How does a binder cover a patch of leucine and isoleucine when glutamate, aspartate and arginine sit right beside it? Nonpolar side chains favor burial, while charged ones need water or a polar partner. That is the problem posed by this mostly helical site on a carrier domain-containing protein from Gemmatimonadota, and the binder facing it is a nanobody. All the structures and binding outcomes here come from computation, and none has been measured.

The target sequence is: MSGAHVVLSRAALLSELLAWLNQRFAPDGPSIRADTPLFASGLLDSLRILELIAWTERAIGREIPDAAIRMDNFATPARIAELFATEDRHALR

The starting nanobody is: QVQLQESGGGLVQAGGSLRLSCAASGNTSGIYLMGWYRQAPGKEREFVAAITRSGYAAYADSVKGRFTISRDNAKNTVYLQMNSLKPEDTAVYYCASLEPDYWGQGTQVTVSS

This is the structural model for those sequences.
């Protein structure tokens, strides 16, 4: 079995994050979307915030630095995917 | 294929302190969140505290200010310092990984009045 390190695009990371968020935090709806405000909506308590951070770290295969653990960086699923997807760190041009 | 082993439980008088340890072994590279849950007789298992690999911690309201979670990443070990213990803290305490889910066998904490 190959255990190769998987580099997730922004779109793939967002898709997996939305699936996980909806299954775990909104199984009975309404759906969490890419632009759903995660904190202002009241979806996250203190444990859920840590679950989200840990899920993100496991998905990208690295720890998120302390300076990057901020509410604005985790404000929406789209923002998380934009900021933490590995491929986007080397944007072309 | 991760094993979690708790230690440090025991009998203590109300107002006393205990320190629980949880050592993780096996393929721990994918564990980014570890924590503690507890289950009192006749009750559902409840969250106590959790800490990310980077050191961010969360606590149940019932233990804030009294319990402190910490970790030693080099030893793959998390600790729960429990101060100002109350009889209501009596439970089996379980170490857990939450992403992915692994559970320890539990350690008994008994707080006498």
């Amino acid at each position: 079995m190959s255990g190769a390190h998987v580099v997730l695009s922004r779109a793939a990371l967002l898709s997996e994050l939305l699936a996980w968020l909806n299954q775990r935090f909104a199984p009975d709806g309404p759906s969490i979307r890419a632009d759903t405000p995660l904190f202002a909506s009241g979806l996250l308590d203190s444990l859920r915030i840590l679950e989200l951070i840990a899920w993100t770290e496991r998905a990208i295969g690295r720890e998120i630095p302390d300076a990057a653990i901020r509410m604005d960086n985790f404000a929406t699923p789209a923002r998380i995917a934009e900021l933490f997807a590995t491929e986007d760190r080397h944007a072309l041009r | 294929q991760v094993q979690l082993q708790e230690s440090g439980g025991g009998l203590v008088q109300a107002g006393g302190s205990l320190r629980l340890s949880c050592a993780a072994s096996g393929n721990t590279s994918g564990i980014y969140l570890m924590g503690w849950y507890r289950q009192a007789p006749g009750k559902e298992r409840e969250f106590v505290a959790a800490i990310t690999r980077s050191g961010y911690a969360a606590y149940a309201d019932s233990v804030k200010g009294r319990f402190t979670i910490s970790r030693d990443n080099a030893k793959n070990t998390v600790y729960l310092q429990m101060n100002s213990l109350k009889p209501e803290d009596t439970a089996v305490y379980y170490c857990a990984s939450l992403e992915p889910d692994y559970w320890g066998q539990g350690t008994q904490v008994t707080v006498s009045s």

Numbering runs sequentially along each chain, with no antibody scheme. Replacements are always in the binder, and each trial is built on and compared with the incumbent, the best design so far.

Trial 1 pairs Y32W in CDR1 with E99S in CDR3, and I'd call it a predicted winner for binding. Tyr32 lies against the target's Ala54, Glu57 and Arg58. The larger tryptophan keeps these and reaches the target's loop at Gly61, Arg62 and Glu63. Ser99 gives up glutamate's salt bridge to target Arg58 and its contact with Trp55, while binder Pro100 settles against that arginine. Broader coverage may help, but neither replacement can take the credit alone. Both enter the incumbent.

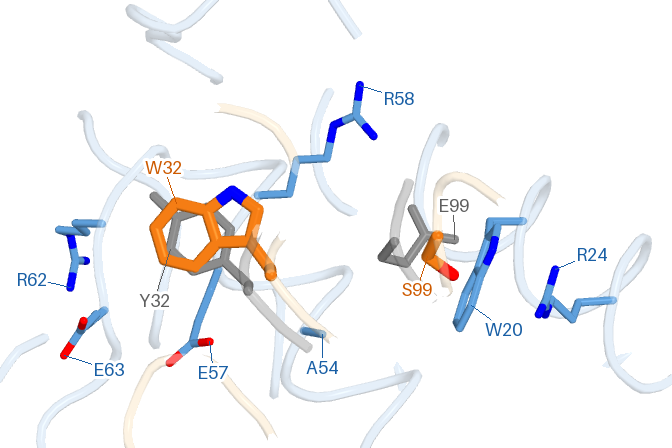
Y32W and E99S near target Trp20, Arg24, Ala54, Glu57 and Arg58, with old side chains gray, new ones orange and target residues blue. Here and below, any dashes link polar atoms that lie close in one sampled model; some don't hold up in repeat predictions, and the text doesn't count them.

Trial 2 computes W32Y with L33Y against the incumbent, and the outcome is strongly negative for binding. Tyr32 covers less of the target, though it hydrogen-bonds to the Gly61 backbone. Tyr33 keeps leucine's contacts with target Leu50 and Ala54 but loses Glu51. A long, rigid ring may fit poorly where a compact side chain meets the helix.

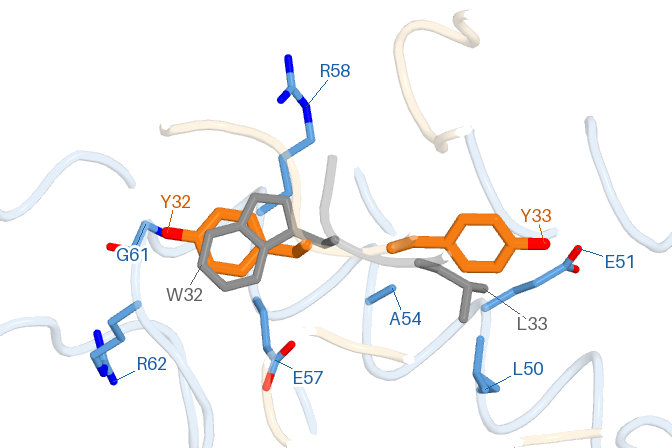
W32Y and L33Y with target Leu50, Glu51, Ala54, Glu57, Arg58 and Gly61.

Trial 3 models L33I with D101I, which appears to leave binding about the same. Ile33 meets target Leu50, Glu51 and Ala54 just as leucine does, suggesting that a similar aliphatic group will serve. In CDR3, Ile101 abandons aspartate's salt bridge to target Arg24 at no evident net cost. The incumbent stays.

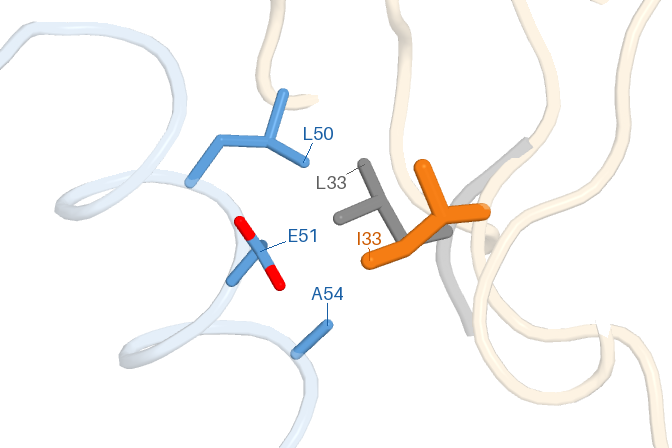
L33I with target Leu50, Glu51 and Ala54.

Trial 4 makes T52I in CDR2, which I'd call a winner for predicted binding. Threonine touches target Leu50, whereas isoleucine reaches Ile53 as well. Exchanging a hydroxyl for hydrocarbon plausibly suits this greasy stretch of helix, and the gain comes even though binder Tyr56 loses a hydrogen bond to target Asp66. Ile52 is carried forward.

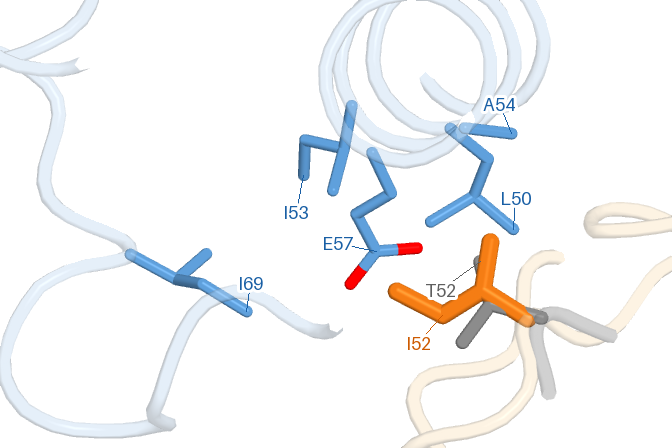
T52I with target Leu50, Ile53, Ala54, Glu57 and Ile69.

Trial 5 sets L98A and D101G against the incumbent, with a sharply negative computed outcome. The binder can no longer be placed reliably, so there are no new contacts to read. In the incumbent, Leu98 rests on target Glu51 and Asp101 pairs with Arg24. Since that salt bridge seemed dispensable earlier, I suspect the lost leucine bulk or a more flexible CDR3.

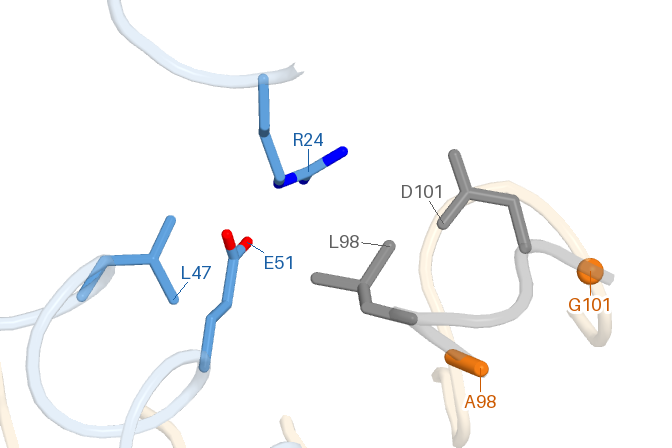
L98A and D101G with target Arg24, Leu47 and Glu51.

What is modeled in trial 6 is G30S with I31T in CDR1, and it appears to enhance binding. Gly30 makes a backbone hydrogen bond to target Arg58 that Ser30 lacks, and neither residue at position 31 has a lasting target contact. The contacts do not explain this gain. Both replacements join the incumbent.

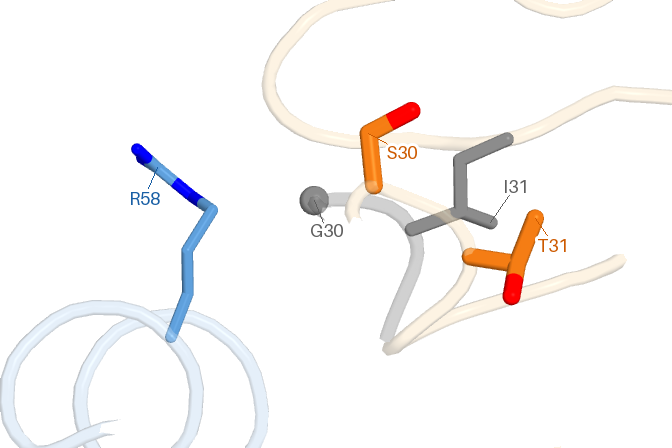
G30S and I31T with target Arg58.

Trial 7 combines S54Y and S99D, which I'd call a heavy loser for predicted binding. Both serines only graze the target. Tyr54 now leans on target Glu57 and Glu63, and Asp99 gains a hydrogen bond to Trp20 and a salt bridge to Arg58. Meanwhile, binder Ile52 loses target Ile53, and binder Ala58 loses Leu50. The new contacts may come at the expense of the nonpolar fit.

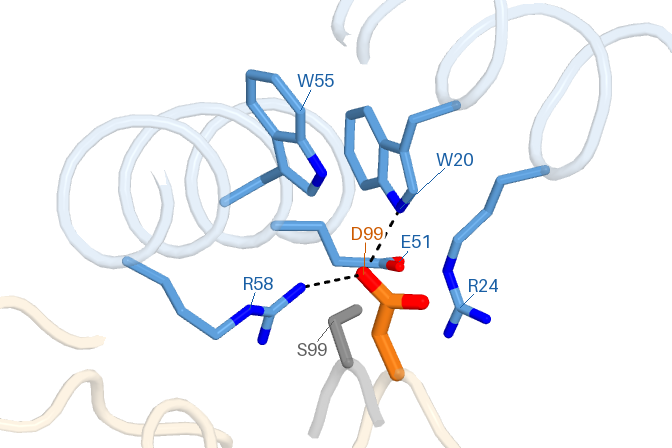
S99D with target Trp20, Arg24, Glu51, Trp55 and Arg58.

Trial 8 computes I52S with Y56H, and the result is strongly negative for binding. Ser52 lets go of target Leu50 and Ile53. His56 hydrogen-bonds to target Asp66 but lacks tyrosine's contact with Ile69. Both replacements strip away nonpolar coverage, which a hydrogen bond seems unable to repay.

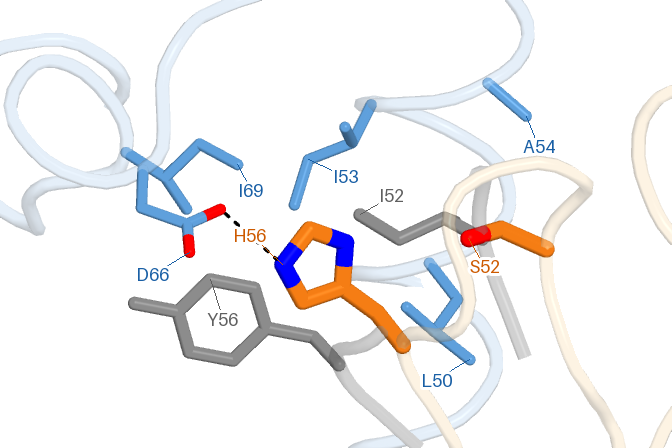
I52S and Y56H with target Leu50, Ile53, Ala54, Asp66 and Ile69.

Trial 9 models W32F with L33R, and it appears to impair binding severely. No dependable arrangement of the complex emerges. Phenylalanine is smaller than the tryptophan spanning target Ala54 to Arg62, and arginine brings a long, charged chain to where leucine meets target Leu50. Burying that charge could be costly even with target Glu51 nearby, though the two effects are not separated.

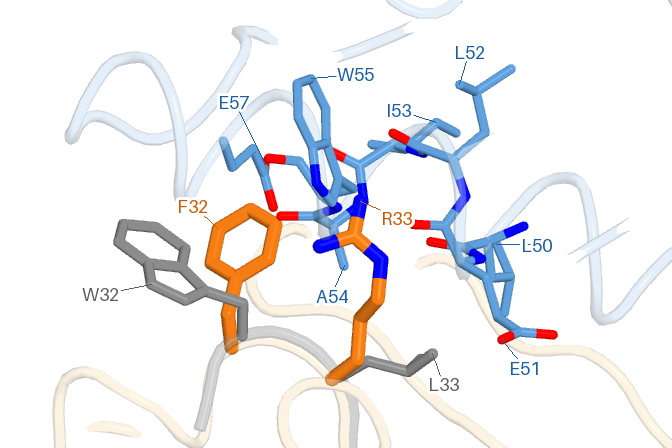
W32F and L33R laid onto the earlier design's pose, with target Leu50, Glu51, Ile53, Ala54 and Glu57.

Trial 10 brings W32E and I52L, and I'd call the pair a predicted loser. Glu32 keeps only target Ala54 from tryptophan's footprint and puts its negative charge near target Glu57. Leu52 retains target Leu50 and Ile53 and adds Ala54. Repulsion and lost coverage at position 32 are therefore the likelier causes.

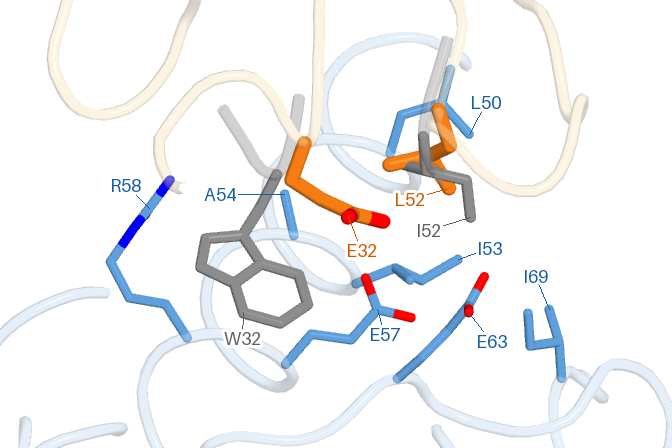
W32E and I52L with target Leu50, Ile53, Ala54, Glu57 and Arg58.

Trial 11 compares A58N plus P100D with the incumbent, and the computed outcome is steeply negative. The binding geometry becomes uncertain. In the incumbent, binder Ala58 nestles against target Ser46 and Leu50, while Pro100 brushes target Arg58. Asparagine may crowd a snug spot, or losing proline may loosen CDR3.

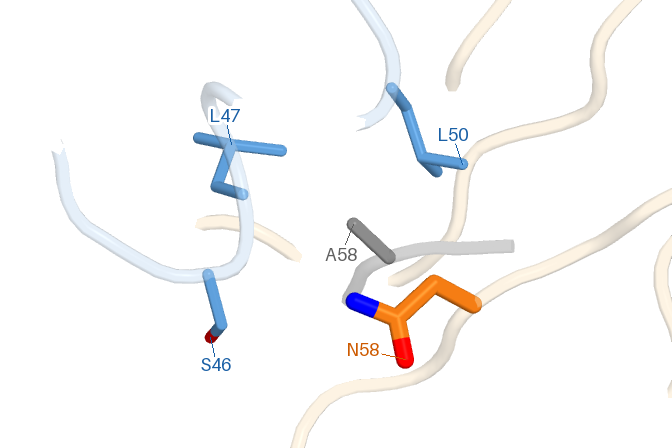
A58N with target Ser46, Leu47 and Leu50.

Trial 12 models W32Y alone, which appears to leave binding essentially unaffected. Tyrosine keeps target Ala54, Glu57 and Arg58 but gives up Gly61 and Arg62, and binder Tyr56 regains its hydrogen bond to Asp66. Tryptophan's extra reach thus seems optional. This points toward L33Y as the trouble in trial 2 and cautions against crediting Y32W for trial 1, although the backgrounds differ. Trp32 stays.

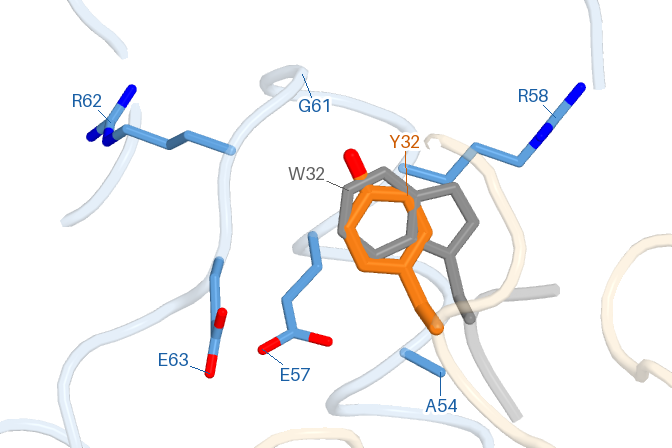
W32Y with target Ala54, Glu57, Arg58, Gly61 and Arg62.

Trial 13 makes A57W in CDR2, and I'd call it a loser for predicted binding. Alanine and tryptophan alike only skim target Leu50. The added bulk buys no new contact, and the contacts leave the decline unexplained.

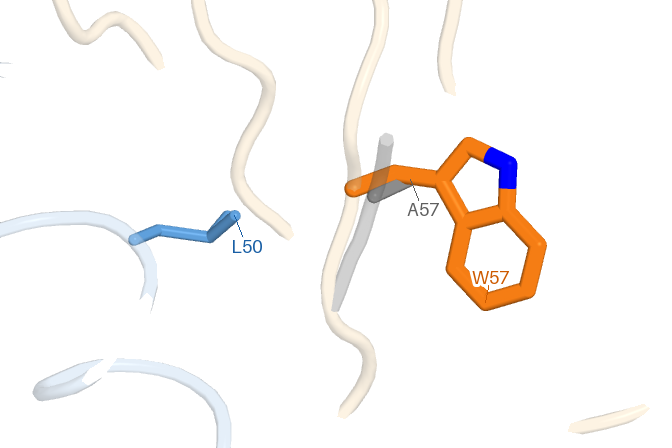
A57W with target Leu50.

Trial 14 computes W32H with D101Y, and the outcome is strongly negative for binding. The model finds no trustworthy placement. Histidine offers a smaller, more polar ring to the target surface around Ala54, and Tyr101 cannot form a salt bridge with target Arg24. The histidine is a reasonable suspect, but a bulky ring in CDR3 could also interfere.

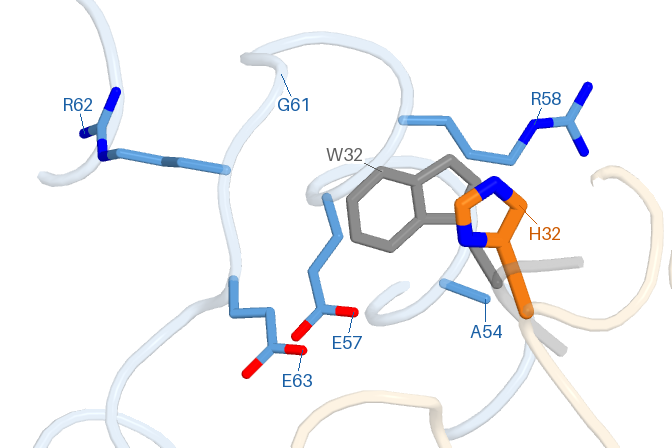
W32H with target Ala54, Glu57, Arg58, Gly61 and Arg62.

Trial 15 models L33F with S99G, which appears to impair binding greatly. Again the complex is too uncertain to inspect. Leu33 ordinarily fits against target Leu50 and Glu51, while Ser99 makes only glancing contacts. Every variant with a larger residue at position 33 has fared badly, which suggests limited room, though each carries a second replacement.

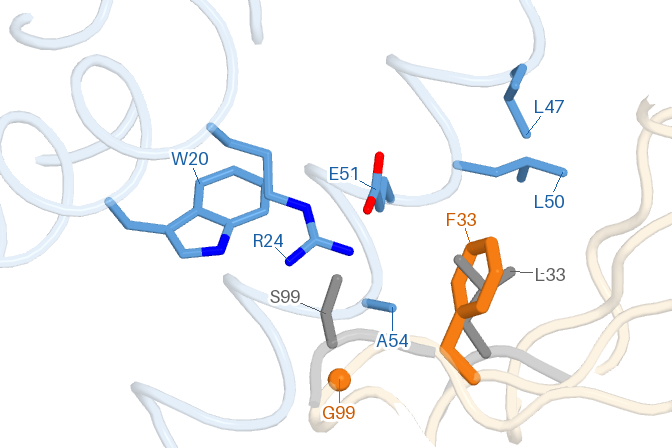
L33F and S99G with target Trp20, Arg24, Leu50, Glu51 and Ala54.

Trial 16 makes D101E, which I'd call neutral for predicted binding. Glutamate preserves the charge but does not hold the salt bridge to target Arg24. With no other replacement involved, this is good evidence that the bridge contributes little in the model. Asp101 remains.

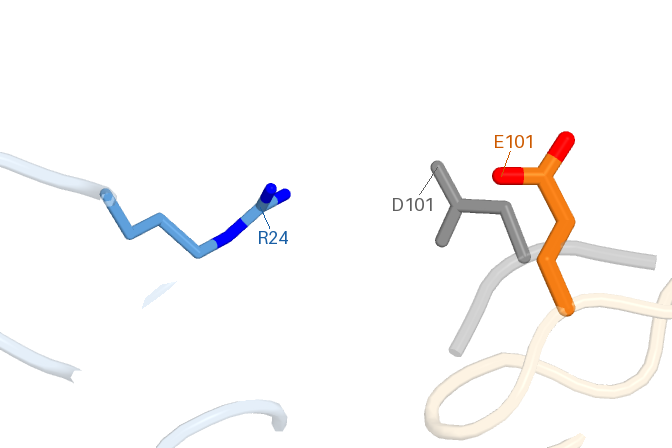
D101E with target Arg24.

Trial 17 weighs Y59F and D101L against the incumbent, and the computed outcome is flat. Either ring at CDR2 position 59 merely grazes target Ser46. Leu101 drops the bridge to target Arg24, while binder Arg53 forms one with target Glu63. Both edited positions look peripheral, and neither replacement is kept.

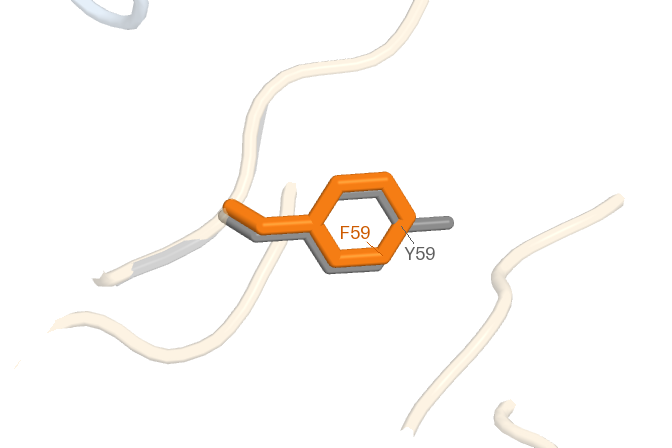
Y59F, with no target residue close enough to be drawn.

Trial 18 models S54R with Y59N, and it appears to impair binding badly. Where serine hardly engages, Arg54 forms salt bridges with target Glu57 and Asp66 and a hydrogen bond to the Ile64 backbone. Asn59, like tyrosine, just brushes target Ser46. However, binder Trp32 loses target Ala54, and binder Ile52 loses Ile53. As in trial 7, a large residue at position 54 may disturb the nonpolar fit.

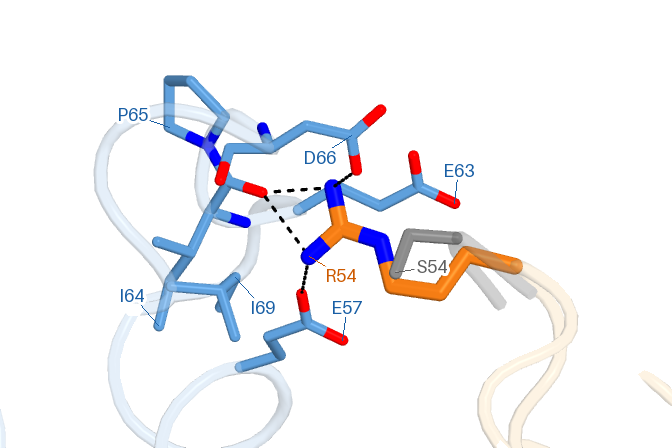
S54R with target Glu57, Glu63, Ile64 and Asp66.

Trial 19 makes Y56F, and I'd call it neutral for predicted binding. Phenylalanine loses contact with target Asp66 but stays against Ile69, suggesting that the ring matters more than its hydroxyl. The incumbent is unchanged.

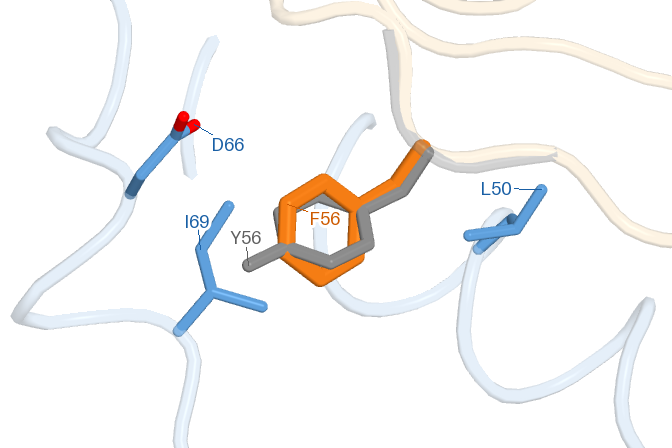
Y56F with target Leu50, Asp66 and Ile69.

The best design overall is the incumbent from trial 6, carrying G30S, I31T, Y32W, T52I and E99S. It is predicted to bind far better than the starting nanobody, with a confidently modeled interface.

Its sequence is: QVQLQESGGGLVQAGGSLRLSCAASGNTSSTWLMGWYRQAPGKEREFVAAIIRSGYAAYADSVKGRFTISRDNAKNTVYLQMNSLKPEDTAVYYCASLSPDYWGQGTQVTVSS

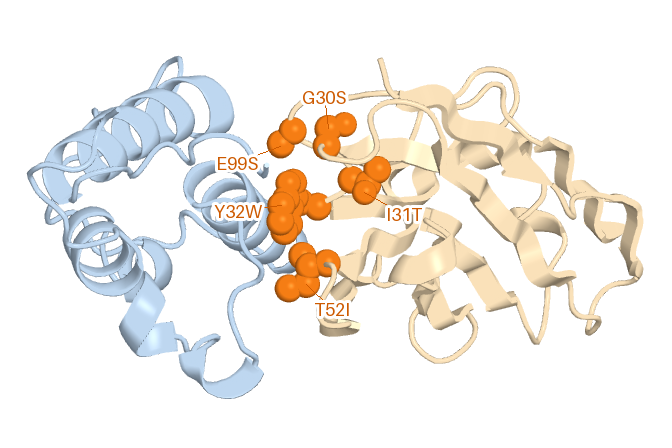
The final complex, with the target pale blue, the binder pale orange and side chains that differ from the start as orange spheres.

For this target, the predictions favor close nonpolar coverage of the helix around Leu50, Ile53 and Ala54. On the binder, that means isoleucine at position 52, leucine or isoleucine at 33, and tryptophan or tyrosine at 32, lying across target Ala54, Glu57 and Arg58. Tyrosine or phenylalanine at 56 covers target Ile69. Framework Phe47, never varied, meets target Leu47, and small Ala58 fits beside target Ser46 and Leu50. The salt bridge from binder Asp101 to target Arg24 appears optional.

The predictions disfavor tryptophan at binder position 57. Less certainly, because these replacements come in pairs, they disfavor large residues at 33 or 54, an acid at 32, serine at 52, and trimming Leu98. Above all, they caution against gaining salt bridges at the rim while giving up nonpolar contact at the center.